# Reading a Binder Interface, Swap by Swap: A Minibinder on CopZ

The surface covered by this binder is built mostly from two helical stretches of the target, and it is rich in positive charge, with small and greasy patches between the charged side chains. The target is the copper chaperone CopZ from *Ornithinibacillus*, a small protein that carries copper ions; the chain shown may be one domain of it. The binder is a minibinder of 89 residues. All structures and all binding outcomes described here were computed, and none was measured.

Target sequence: MEQTISLEIKGMHCPNCPAKIERSLTKLDGVSKVEVYYEEENGFVTFDPSKVDVVHIINRISKLGFDATTKVTNQA

Starting binder sequence: SSMREVVERIFREAYEKYKGQLGSFEGAKRMFKEAFLRALRLYRRPNRVWDHIDRAAREVLGERGYRAASEAMVDAYVDAVLEVESEED

In silico complex, binder last:
């Protein structure tokens, strides 16, 4: 069962930054879709939670020099 | 005299070593990965290392050559950053 999370991503200061994150995350087994948006400072990751978890996704982004946190789902 | 000069020299050395292989994704990736690994081991500043190698690559490869190699450059950078990070632990 795939799950999609929404992330805030700080530290992207160039147009190539989304590609770095997308390429890195697609190397994780269980990640099937990655969308990163430079100007919005956010991203969406679709993954199989039996193969990879949110902490691993956030840690991978941190290794590239960015800071990712999960966004609260829309409630208002 | 600085990080910029050292990193740009590292890239030019990698270019001279691999320039006959740049007609393939894998050859371009080998060139960039060697440059990124060498520079990242000296300067644990991935964003600045990227900027200096990016500038040198644009000068050396020209606009068309850079565009043709840009996917390999991103892939090599990601691999090199992850490899250097794992060496610290």
């Amino acid at each position: 069962m795939e799950q999609t999370i929404s992330l805030e991503i700080k530290g992207m200061h160039c147009p190539n930054c989304p590609a770095k994150i997308e390429r890195s995350l697609t190397k994780l087994d269980g990640v099937s879709k990655v969308e990163v948006y430079y100007e919005e400072e956010n991203g969406f990751v679709t993954f199989d939670p039996s193969k990879v978890d949110v902490v691993h996704i956030i840690n991978r982004i941190s290794k590239l020099g960015f800071d990712a946190t999960t966004k609260v789902t829309n409630q208002a | 005299s600085s990080m910029r000069e050292v990193v740009e020299r590292i890239f030019r050395e990698a270019y001279e070593k691999y320039k006959g292989q740049l007609g393939s994704f894998e050859g371009a990736k080998r060139m960039f990965k060697e440059a990124f690994l060498r520079a990242l081991r000296l300067y644990r500043r991935p964003n600045r290392v990227w900027d200096h190698i990016d500038r040198a690559a644009r000068e050396v490869l020209g606009e068309r050559g850079y565009r043709a190699a840009s996917e390999a450059m991103v892939d090599a950078y990601v691999d090199a950053v992850l490899e250097v990070e794992s060496e610290e632990d």

On the target, one helical stretch offers N16, A19, K20, R23, S24 and K27, and the other offers R60, K63 and L64. The starting binder met them mainly with its helix 4. There, V78 lay against K20, R23, S24 and K27, while V74 touched A19 and K20. Y77 rested on K20, V81 on L64, L82 on R60 and K63, and E85 on K63. Two acids added charge pairing: D75 with R23 and K27, and D79 with K27. From helix 3, W50 covered N16 and K20. One feature looked awkward: K29, in the binder's helix 2, sat near the target's K27, positive beside positive.

Each round below made one or more swaps in the parent, meaning the best design up to that point. The starting design was the first parent.

## Round 1: N47->I/V78->R/V81->T

According to the prediction, N47->I/V78->R/V81->T made the binder far worse at holding the target, so the starting design remained the parent. In the parent, N47 on helix 3 only grazed the target's L64, while V78 and V81 on helix 4 packed against the basic patch and L64. The variant's modelled complex was too uncertain to show new contacts. A likely contributor was charge, since R78 would bring a positive group towards K20, R23 and K27, but the three swaps cannot be separated.

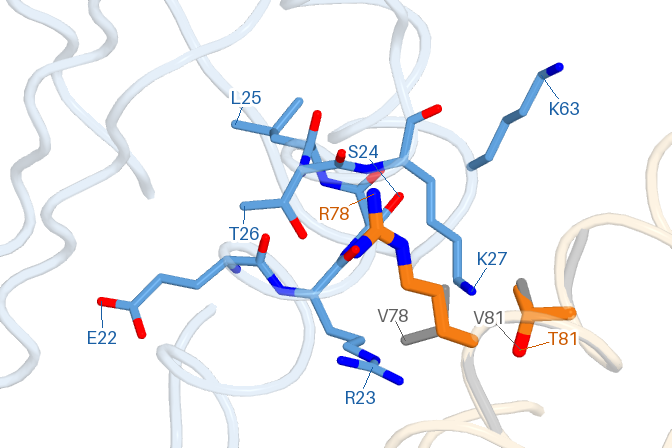
Close-up of V78->R and V81->T, laid onto the earlier design's pose, with old side chains in gray, new ones in orange and target residues including R23, K27 and K63 in blue. Throughout, dashed lines are the polar contacts of just the one model drawn; the discussion ignores those that don't recur across predictions.

## Round 2: F25->Y/D75->E/E85->R

Under F25->Y/D75->E/E85->R, predicted binding to the target was about the same, and the parent was kept. F25, on helix 2, had only brushed the target's R23, and Y25 made no steady contact. On helix 4, E75 kept the salt bridges that D75 had made with R23 and K27, as its unchanged negative charge would suggest. R85 still lay against K63, as E85 had. The contacts do not explain why placing two positive side chains together carried no visible cost.

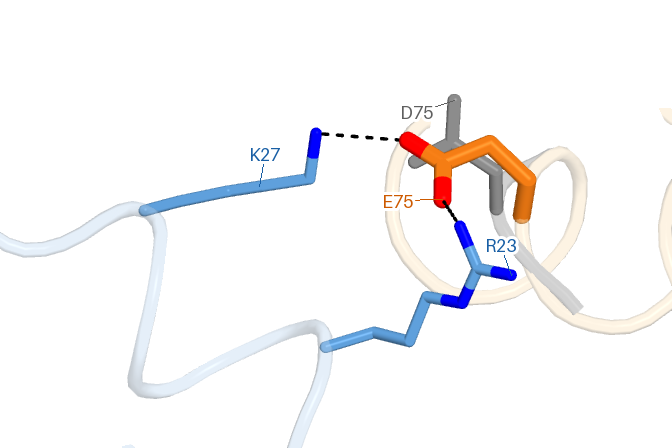
Close-up of D75->E beside the target's R23 and K27.

## Round 3: V78->T/D79->L/L82->N

What happened to predicted binding with V78->T/D79->L/L82->N was that it went down sharply, and the parent stayed in place. All three positions are on helix 4. V78 had covered K20, R23, S24 and K27, D79 had paired with K27, and L82 had packed on R60 and K63. No dependable arrangement was modelled for the variant. Two of the swaps put polar side chains where greasy ones had packed, which may have weakened the interface, though the share of each swap is unknown.

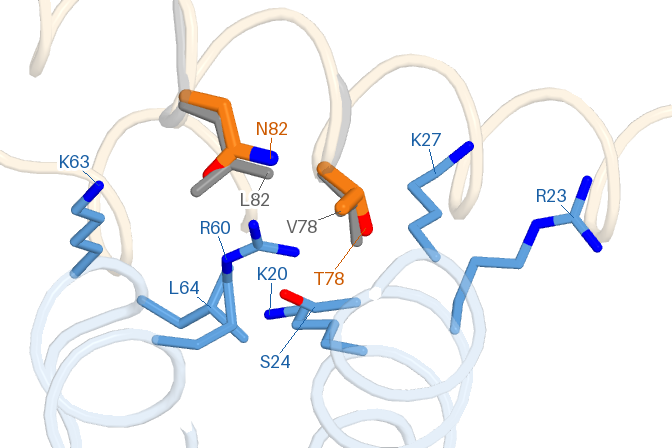
Close-up of V78->T and L82->N, laid onto the earlier design's pose, near the target's K20, R23, R60 and K63.

## Round 4: L82->M

Predicted binding by the L82->M variant resembled that of the running best, which was therefore retained. L82, on helix 4, had packed on the target's R60 and K63, whereas M82 kept only R60. Elsewhere, the binder's P46 came to rest on L64, and N47 packed on G65 and hydrogen-bonded to its backbone. Methionine is also a large, greasy side chain, which probably helped it stand in for leucine.

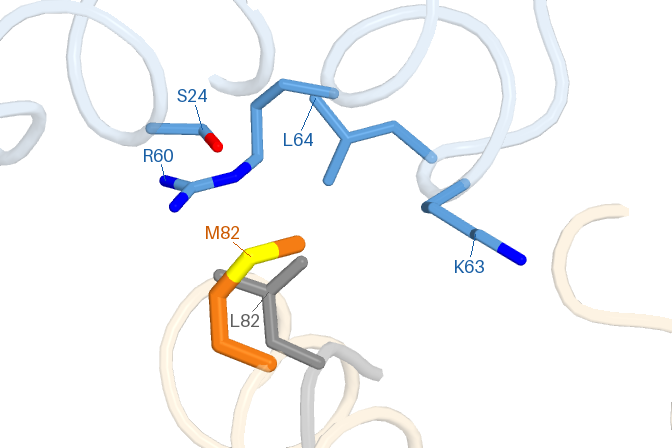
Close-up of L82->M near the target's R60, K63 and L64.

## Round 5: V78->R/D79->A/E85->Q

V78->R/D79->A/E85->Q left the predicted hold of the binder on the target, versus the running best, much looser. The parent did not change. On helix 4, V78 had packed across K20, R23, S24 and K27, D79 had bridged to K27, and E85 had lain against K63. The variant's new contacts could not be read with any confidence. Taken together, the swaps removed two negative charges and added a positive one facing a basic surface, a plausible reason for the predicted loss, but not one that singles out any position.

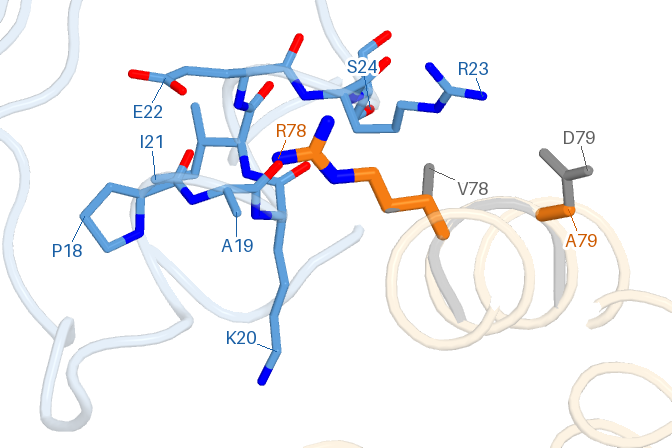
Close-up of V78->R and D79->A, laid onto the earlier design's pose, near the target's A19, K20, R23 and S24.

## Round 6: D75->G

According to the prediction, D75->G made the binder no better or worse at holding the target, and the parent was kept. D75 had formed salt bridges with the target's R23 and K27 from helix 4; G75, with no side chain to offer, made only a faint contact with R23. Meanwhile N47 gained packing on G65 and a hydrogen bond to its backbone, and the binder's K29 came close to R23, a pairing of like charges. The inference is that the D75 salt bridges were not essential to the predicted binding in this parent.

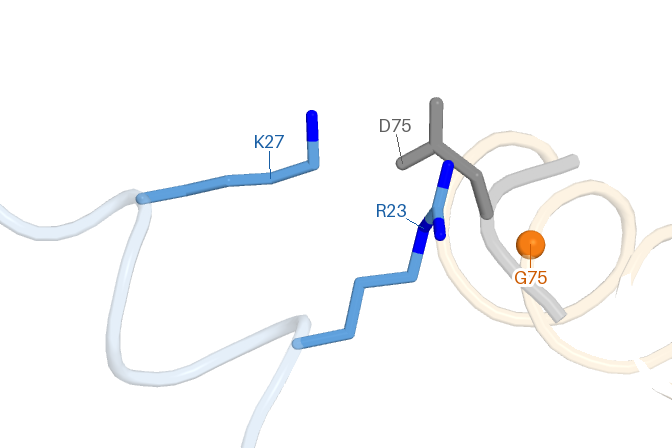
Close-up of D75->G beside the target's R23 and K27.

## Round 7: W50->D/V78->Y/L82->A

Under W50->D/V78->Y/L82->A, predicted binding to the target was worse, and the parent stayed. W50, on helix 3, had spread over the target's N16 and K20. On helix 4, V78 had covered the basic patch and L82 had packed on R60 and K63. The modelled complex was not reliable enough to say what replaced these contacts. Losing the broad tryptophan and shrinking L82 to alanine would both reduce packing surface, so either may have contributed, as may the bulkier Y78.

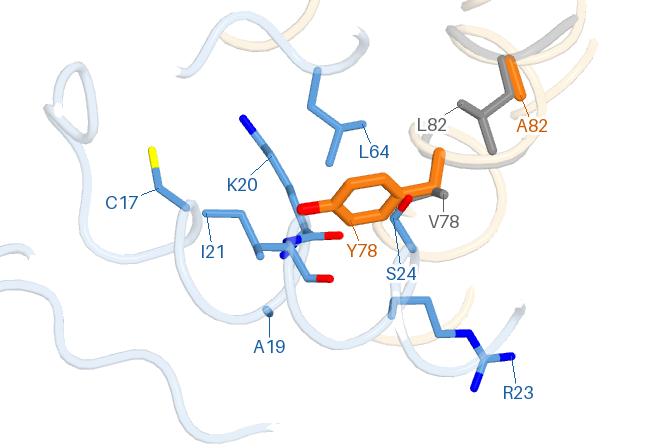
Close-up of V78->Y and L82->A, laid onto the earlier design's pose, near the target's A19, K20, R23 and L64.

## Round 8: W50->L/D75->R/E85->D

What happened to predicted binding with W50->L/D75->R/E85->D was that it fell a long way. The parent carried on unchanged. It had used W50 to cover N16 and K20, D75 to pair with R23 and K27, and E85 to pack on K63. None of the replacements could be placed with confidence. R75 would set a positive charge near two positive target residues, a probable source of strain, but the smaller L50 and the shorter D85 arrived in the same variant.

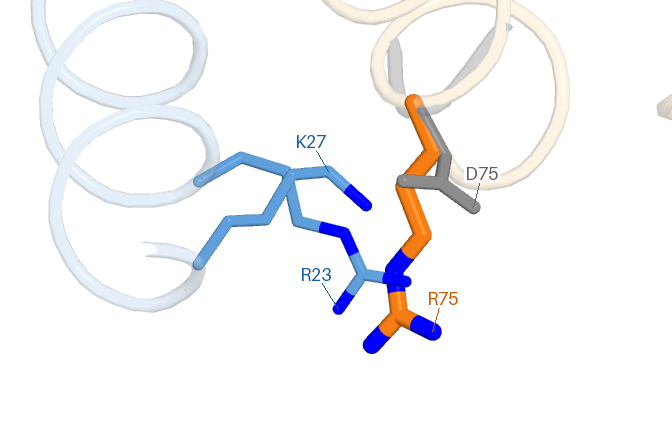
Close-up of D75->R, laid onto the earlier design's pose, beside the target's R23 and K27.

## Round 9: F25->Q

Predicted binding by the F25->Q variant was on a par with that of the running best, so the parent was kept. F25 had scarcely met the target's R23 from helix 2, and Q25 made no lasting contact at all. Around it, V74 gained packing on N16, Y77 gained a hydrogen bond to the backbone of L64, and D75 lost its salt bridge with K27. With so little contact at the start, position 25 probably had little to lose.

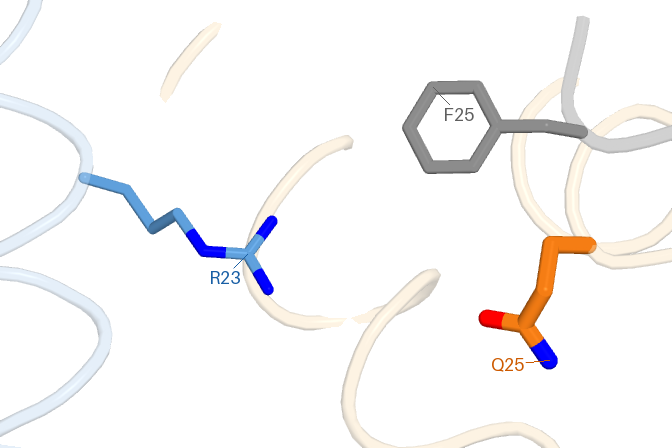
Close-up of F25->Q near the target's R23.

## Round 10: Y77->G/V81->I/L82->R

Y77->G/V81->I/L82->R left the predicted hold of the binder on the target, versus the running best, far looser, and the parent was unchanged. These helix 4 residues had packed on K20 (Y77), on L64 (V81) and on R60 and K63 (L82). The variant gave no trustworthy view of its contacts. Glycine would remove the whole tyrosine ring, and R82 would bring positive charge to a positive area; both are reasonable suspects, while V81->I was a milder change that cannot be judged here.

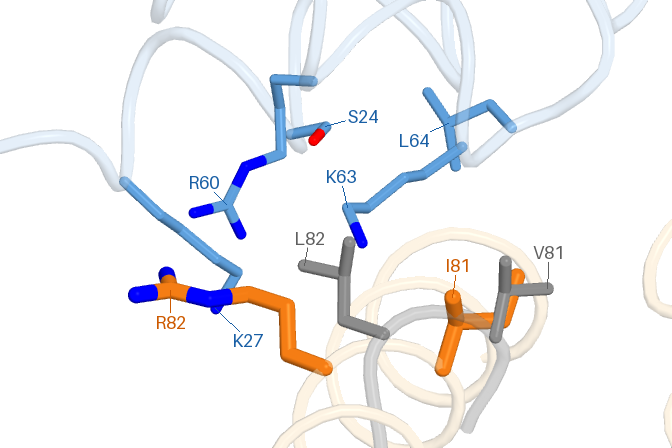
Close-up of L82->R and V81->I near the target's R60, K63 and L64.

## Round 11: V74->I/D79->L/E88->D

According to the prediction, V74->I/D79->L/E88->D made the binder better at holding the target, and all three swaps were carried into a new parent. On helix 4, V74 had packed on A19 and K20; the larger I74 also reached N16 and R23. L79 packed on K27 in place of D79's salt bridge. Position 88 had no steady contact before or after. P46 now packed on L64, and N47 packed on G65 and hydrogen-bonded to its backbone, while W50 lost N16 and D75 lost K27. The added greasy surface of I74 may have helped, but the swaps were not tested apart.

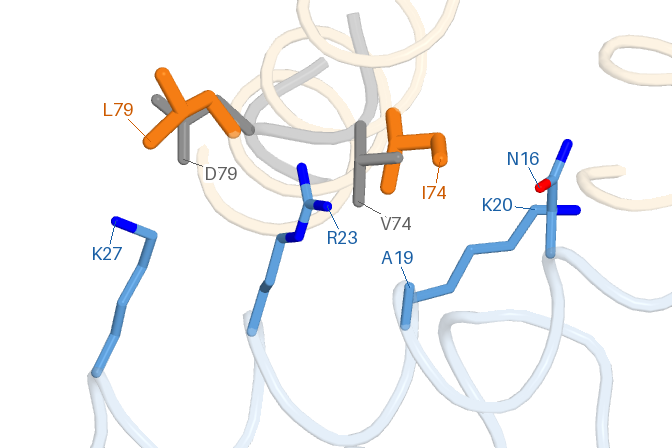
Close-up of V74->I and D79->L near the target's N16, A19, K20, R23 and K27.

## Round 12: Y77->F

Under Y77->F, predicted binding to the target was better, and the variant became the parent. In the previous parent, Y77 on helix 4 had packed on K20 and L64 and hydrogen-bonded to the backbone of L64. F77 kept the packing and gave up the hydrogen bond, while W50 regained its contact with N16. The two side chains differ only by a hydroxyl group, so the aromatic ring was probably the more useful part of this residue.

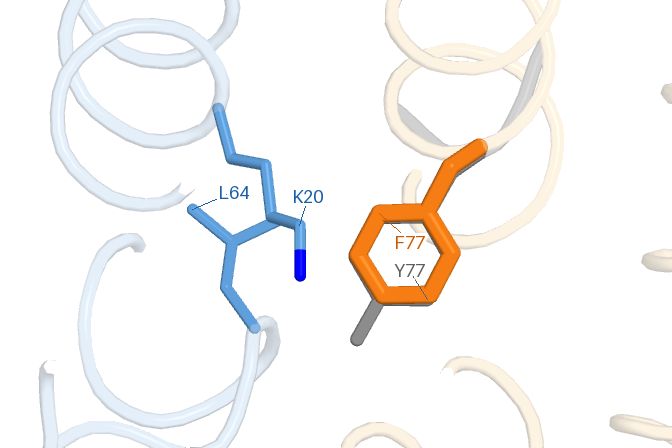
Close-up of Y77->F near the target's K20 and L64.

## Round 13: W50->Q

What happened to predicted binding with W50->Q was that it went down, so the parent was retained. On helix 3, W50 had packed on N16 and K20. Q50 instead hydrogen-bonded to K20 and to the backbone of L64. Two other binder residues gained hydrogen bonds, D51 to the target's H13 and Y66 to its N16, but L79 lost its packing on K27. The new polar contacts apparently did not make up for the lost aromatic surface.

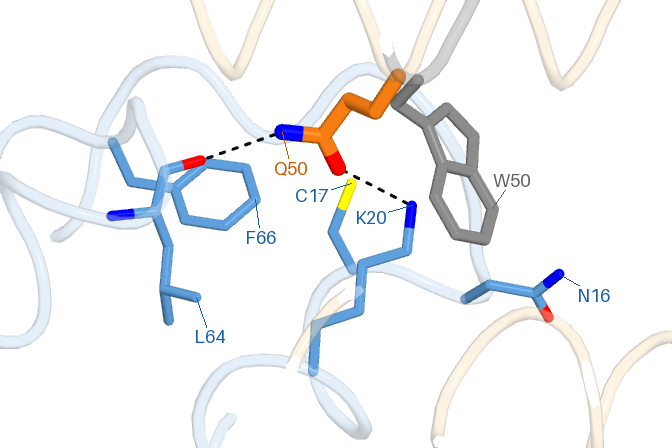
Close-up of W50->Q near the target's N16, K20 and L64.

## Round 14: P46->Y/V81->W/E85->Q

Predicted binding by the P46->Y/V81->W/E85->Q variant trailed far behind that of the running best, which remained the parent. P46, on helix 3, had packed on the target's L64. On helix 4, V81 had touched K63 and L64, and E85 had lain on K63. The variant's contacts could not be established. Two much larger aromatic side chains may have been too bulky for the places that proline and valine had filled, although the loss of E85's charge came with them.

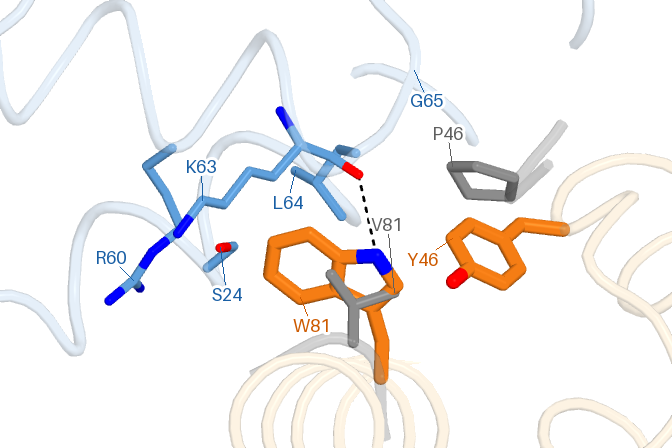
Close-up of V81->W and P46->Y near the target's R60, K63, L64 and G65.

## Round 15: S70->E

S70->E left the predicted hold of the binder on the target, versus the running best, much as it was, and the parent did not change. S70, on helix 4, had made no steady contact with the target. E70 formed a hydrogen bond to N16, yet this brought no clear predicted gain. The contacts alone do not show why the added bond counted for so little.

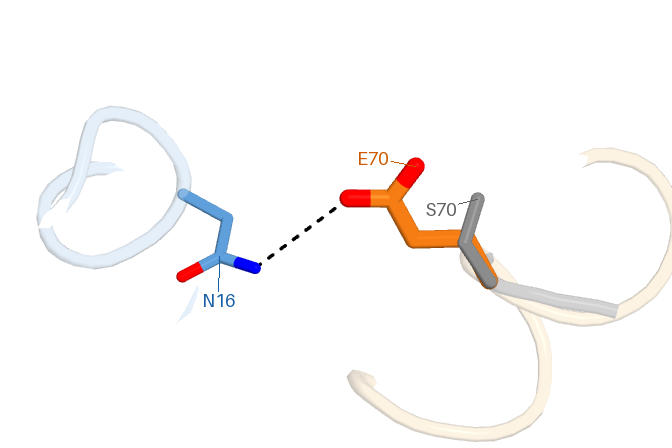
Close-up of S70->E near the target's N16.

## Round 16: P46->A/V81->E/E85->L

According to the prediction, P46->A/V81->E/E85->L made the binder far worse at holding the target, and the parent was kept. It had packed P46 on L64, V81 on K63 and L64, and E85 on K63. No firm set of replacement contacts emerged from the model. E81 would place a charged group where valine had met the greasy L64, which could be costly even with K63 nearby. The other two swaps might equally have played a part.

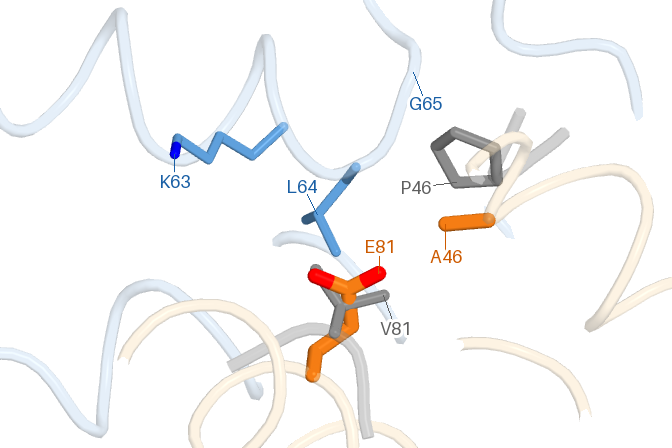
Close-up of V81->E and P46->A near the target's K63, L64 and G65.

## Round 17: E71->D

Under E71->D, predicted binding to the target was worse, so E71 stayed in the parent. This helix 4 residue met the target's R23 in two ways, through a hydrogen bond from its own backbone and a salt bridge from its side chain. D71 showed both contacts as well. The list of contacts therefore does not account for the drop; aspartate's shorter side chain may have held the same charge less favorably.

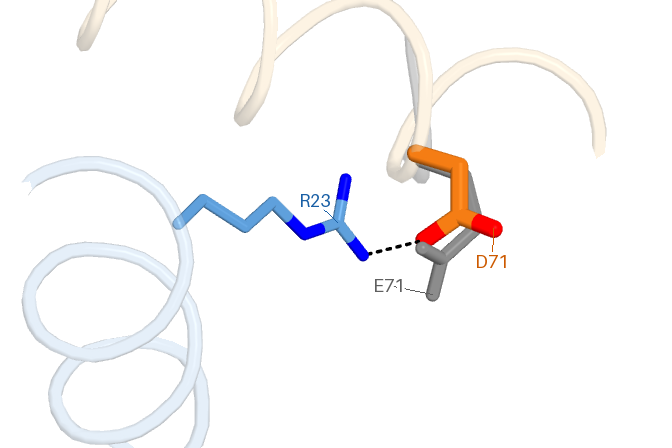
Close-up of E71->D beside the target's R23.

## Round 18: N47->Q

What happened to predicted binding with N47->Q was that it went up, and the swap was carried into a new parent. On helix 3, N47 had packed on G65 and hydrogen-bonded to its backbone. Q47 packed on both G65 and F66, and hydrogen-bonded to K20 and to the backbone of L64. Glutamine keeps the same polar group on a longer side chain, which probably let it reach more of the target.

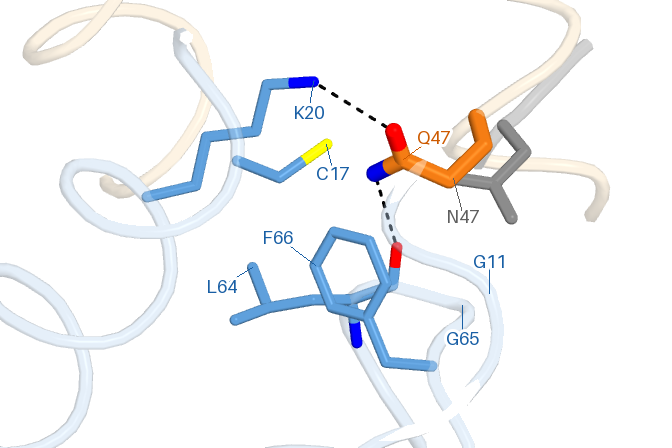
Close-up of N47->Q near the target's K20, L64, G65 and F66.

## Round 19: E71->D

Predicted binding by the E71->D variant trailed that of the running best, now the parent carrying Q47, and E71 was kept. The swap had been tried before Q47 was present, and the picture was the same: both E71 and D71 showed the backbone hydrogen bond and the salt bridge with the target's R23. Again the contacts do not explain the loss, though the shorter acid remains a reasonable suspect.

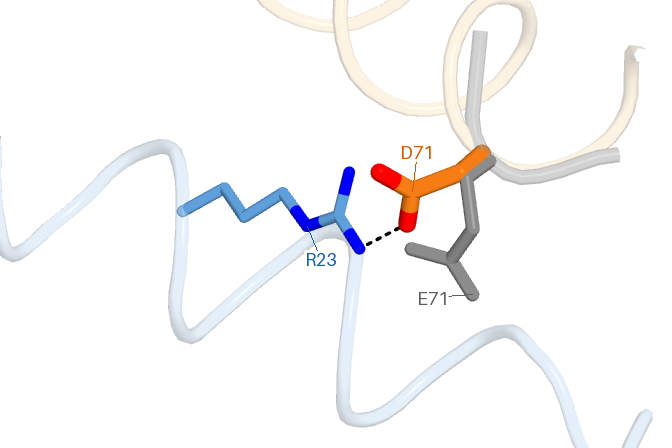
Close-up of E71->D beside the target's R23, in the parent carrying Q47.

## The best design and what this target wants

The best design overall was the parent from round 18. It carried N47->Q, V74->I, Y77->F, D79->L and E88->D, and its predicted binding was far better than that of the starting design.

Final binder sequence: SSMREVVERIFREAYEKYKGQLGSFEGAKRMFKEAFLRALRLYRRPQRVWDHIDRAAREVLGERGYRAASEAMIDAFVLAVLEVESEDD

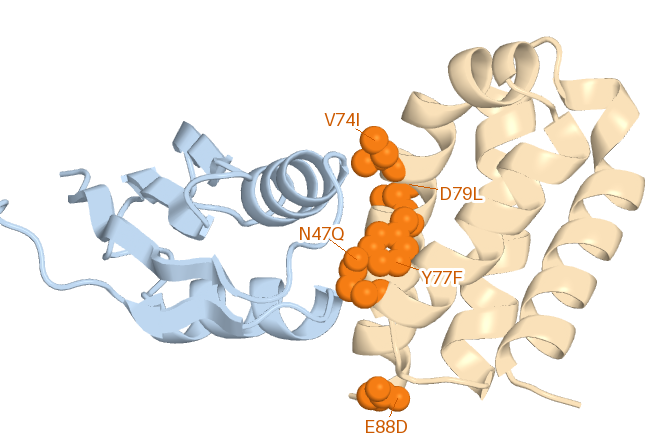
The whole final complex, with the target in pale blue, the binder in pale orange and the side chains that differ from the start as orange spheres.

The predictions favor a binder whose helix 4 lays a mostly greasy face along the target's basic surface, with acids placed beside it. V78 packed on K20, R23, S24 and K27, and every variant that replaced it was predicted to be worse, though always alongside other swaps. V81, on K63 and L64, has the same record and the same doubt. At position 82, a large greasy side chain looked suitable: methionine alone matched leucine, while asparagine, alanine and arginine appeared only in weaker combinations. Position 77 favored an aromatic ring without the hydroxyl. Isoleucine at 74 and leucine at 79 belonged to a successful set, but neither was tested alone.

On helix 3, the predictions favor tryptophan at 50, over N16 and K20, since glutamine alone was worse despite its hydrogen bonds. They also favor glutamine at 47, where it reached K20, L64, G65 and F66. P46 is best left in place for now, because it was changed only within poor combinations.

Charge needs a finer reading. Glutamate at 71, paired with R23, was preferred over aspartate in two parents. The acid at 75 looked dispensable, since glycine matched it in the starting design, but arginine there appeared only in a much weaker variant. Position 85 is unsettled: arginine was tolerated in one combination, while glutamine, aspartate and leucine all fell within failing ones. Positions 25 and 70 had little predicted influence.

What to avoid, on this evidence, is polar or charged replacement of the greasy contacts, loss of the aromatic residues at 50 and 77, and new positive charge at 78. A new hydrogen bond should not be assumed to help: those gained at 50 and 70 brought no predicted improvement, whereas those at 47 came with broader packing.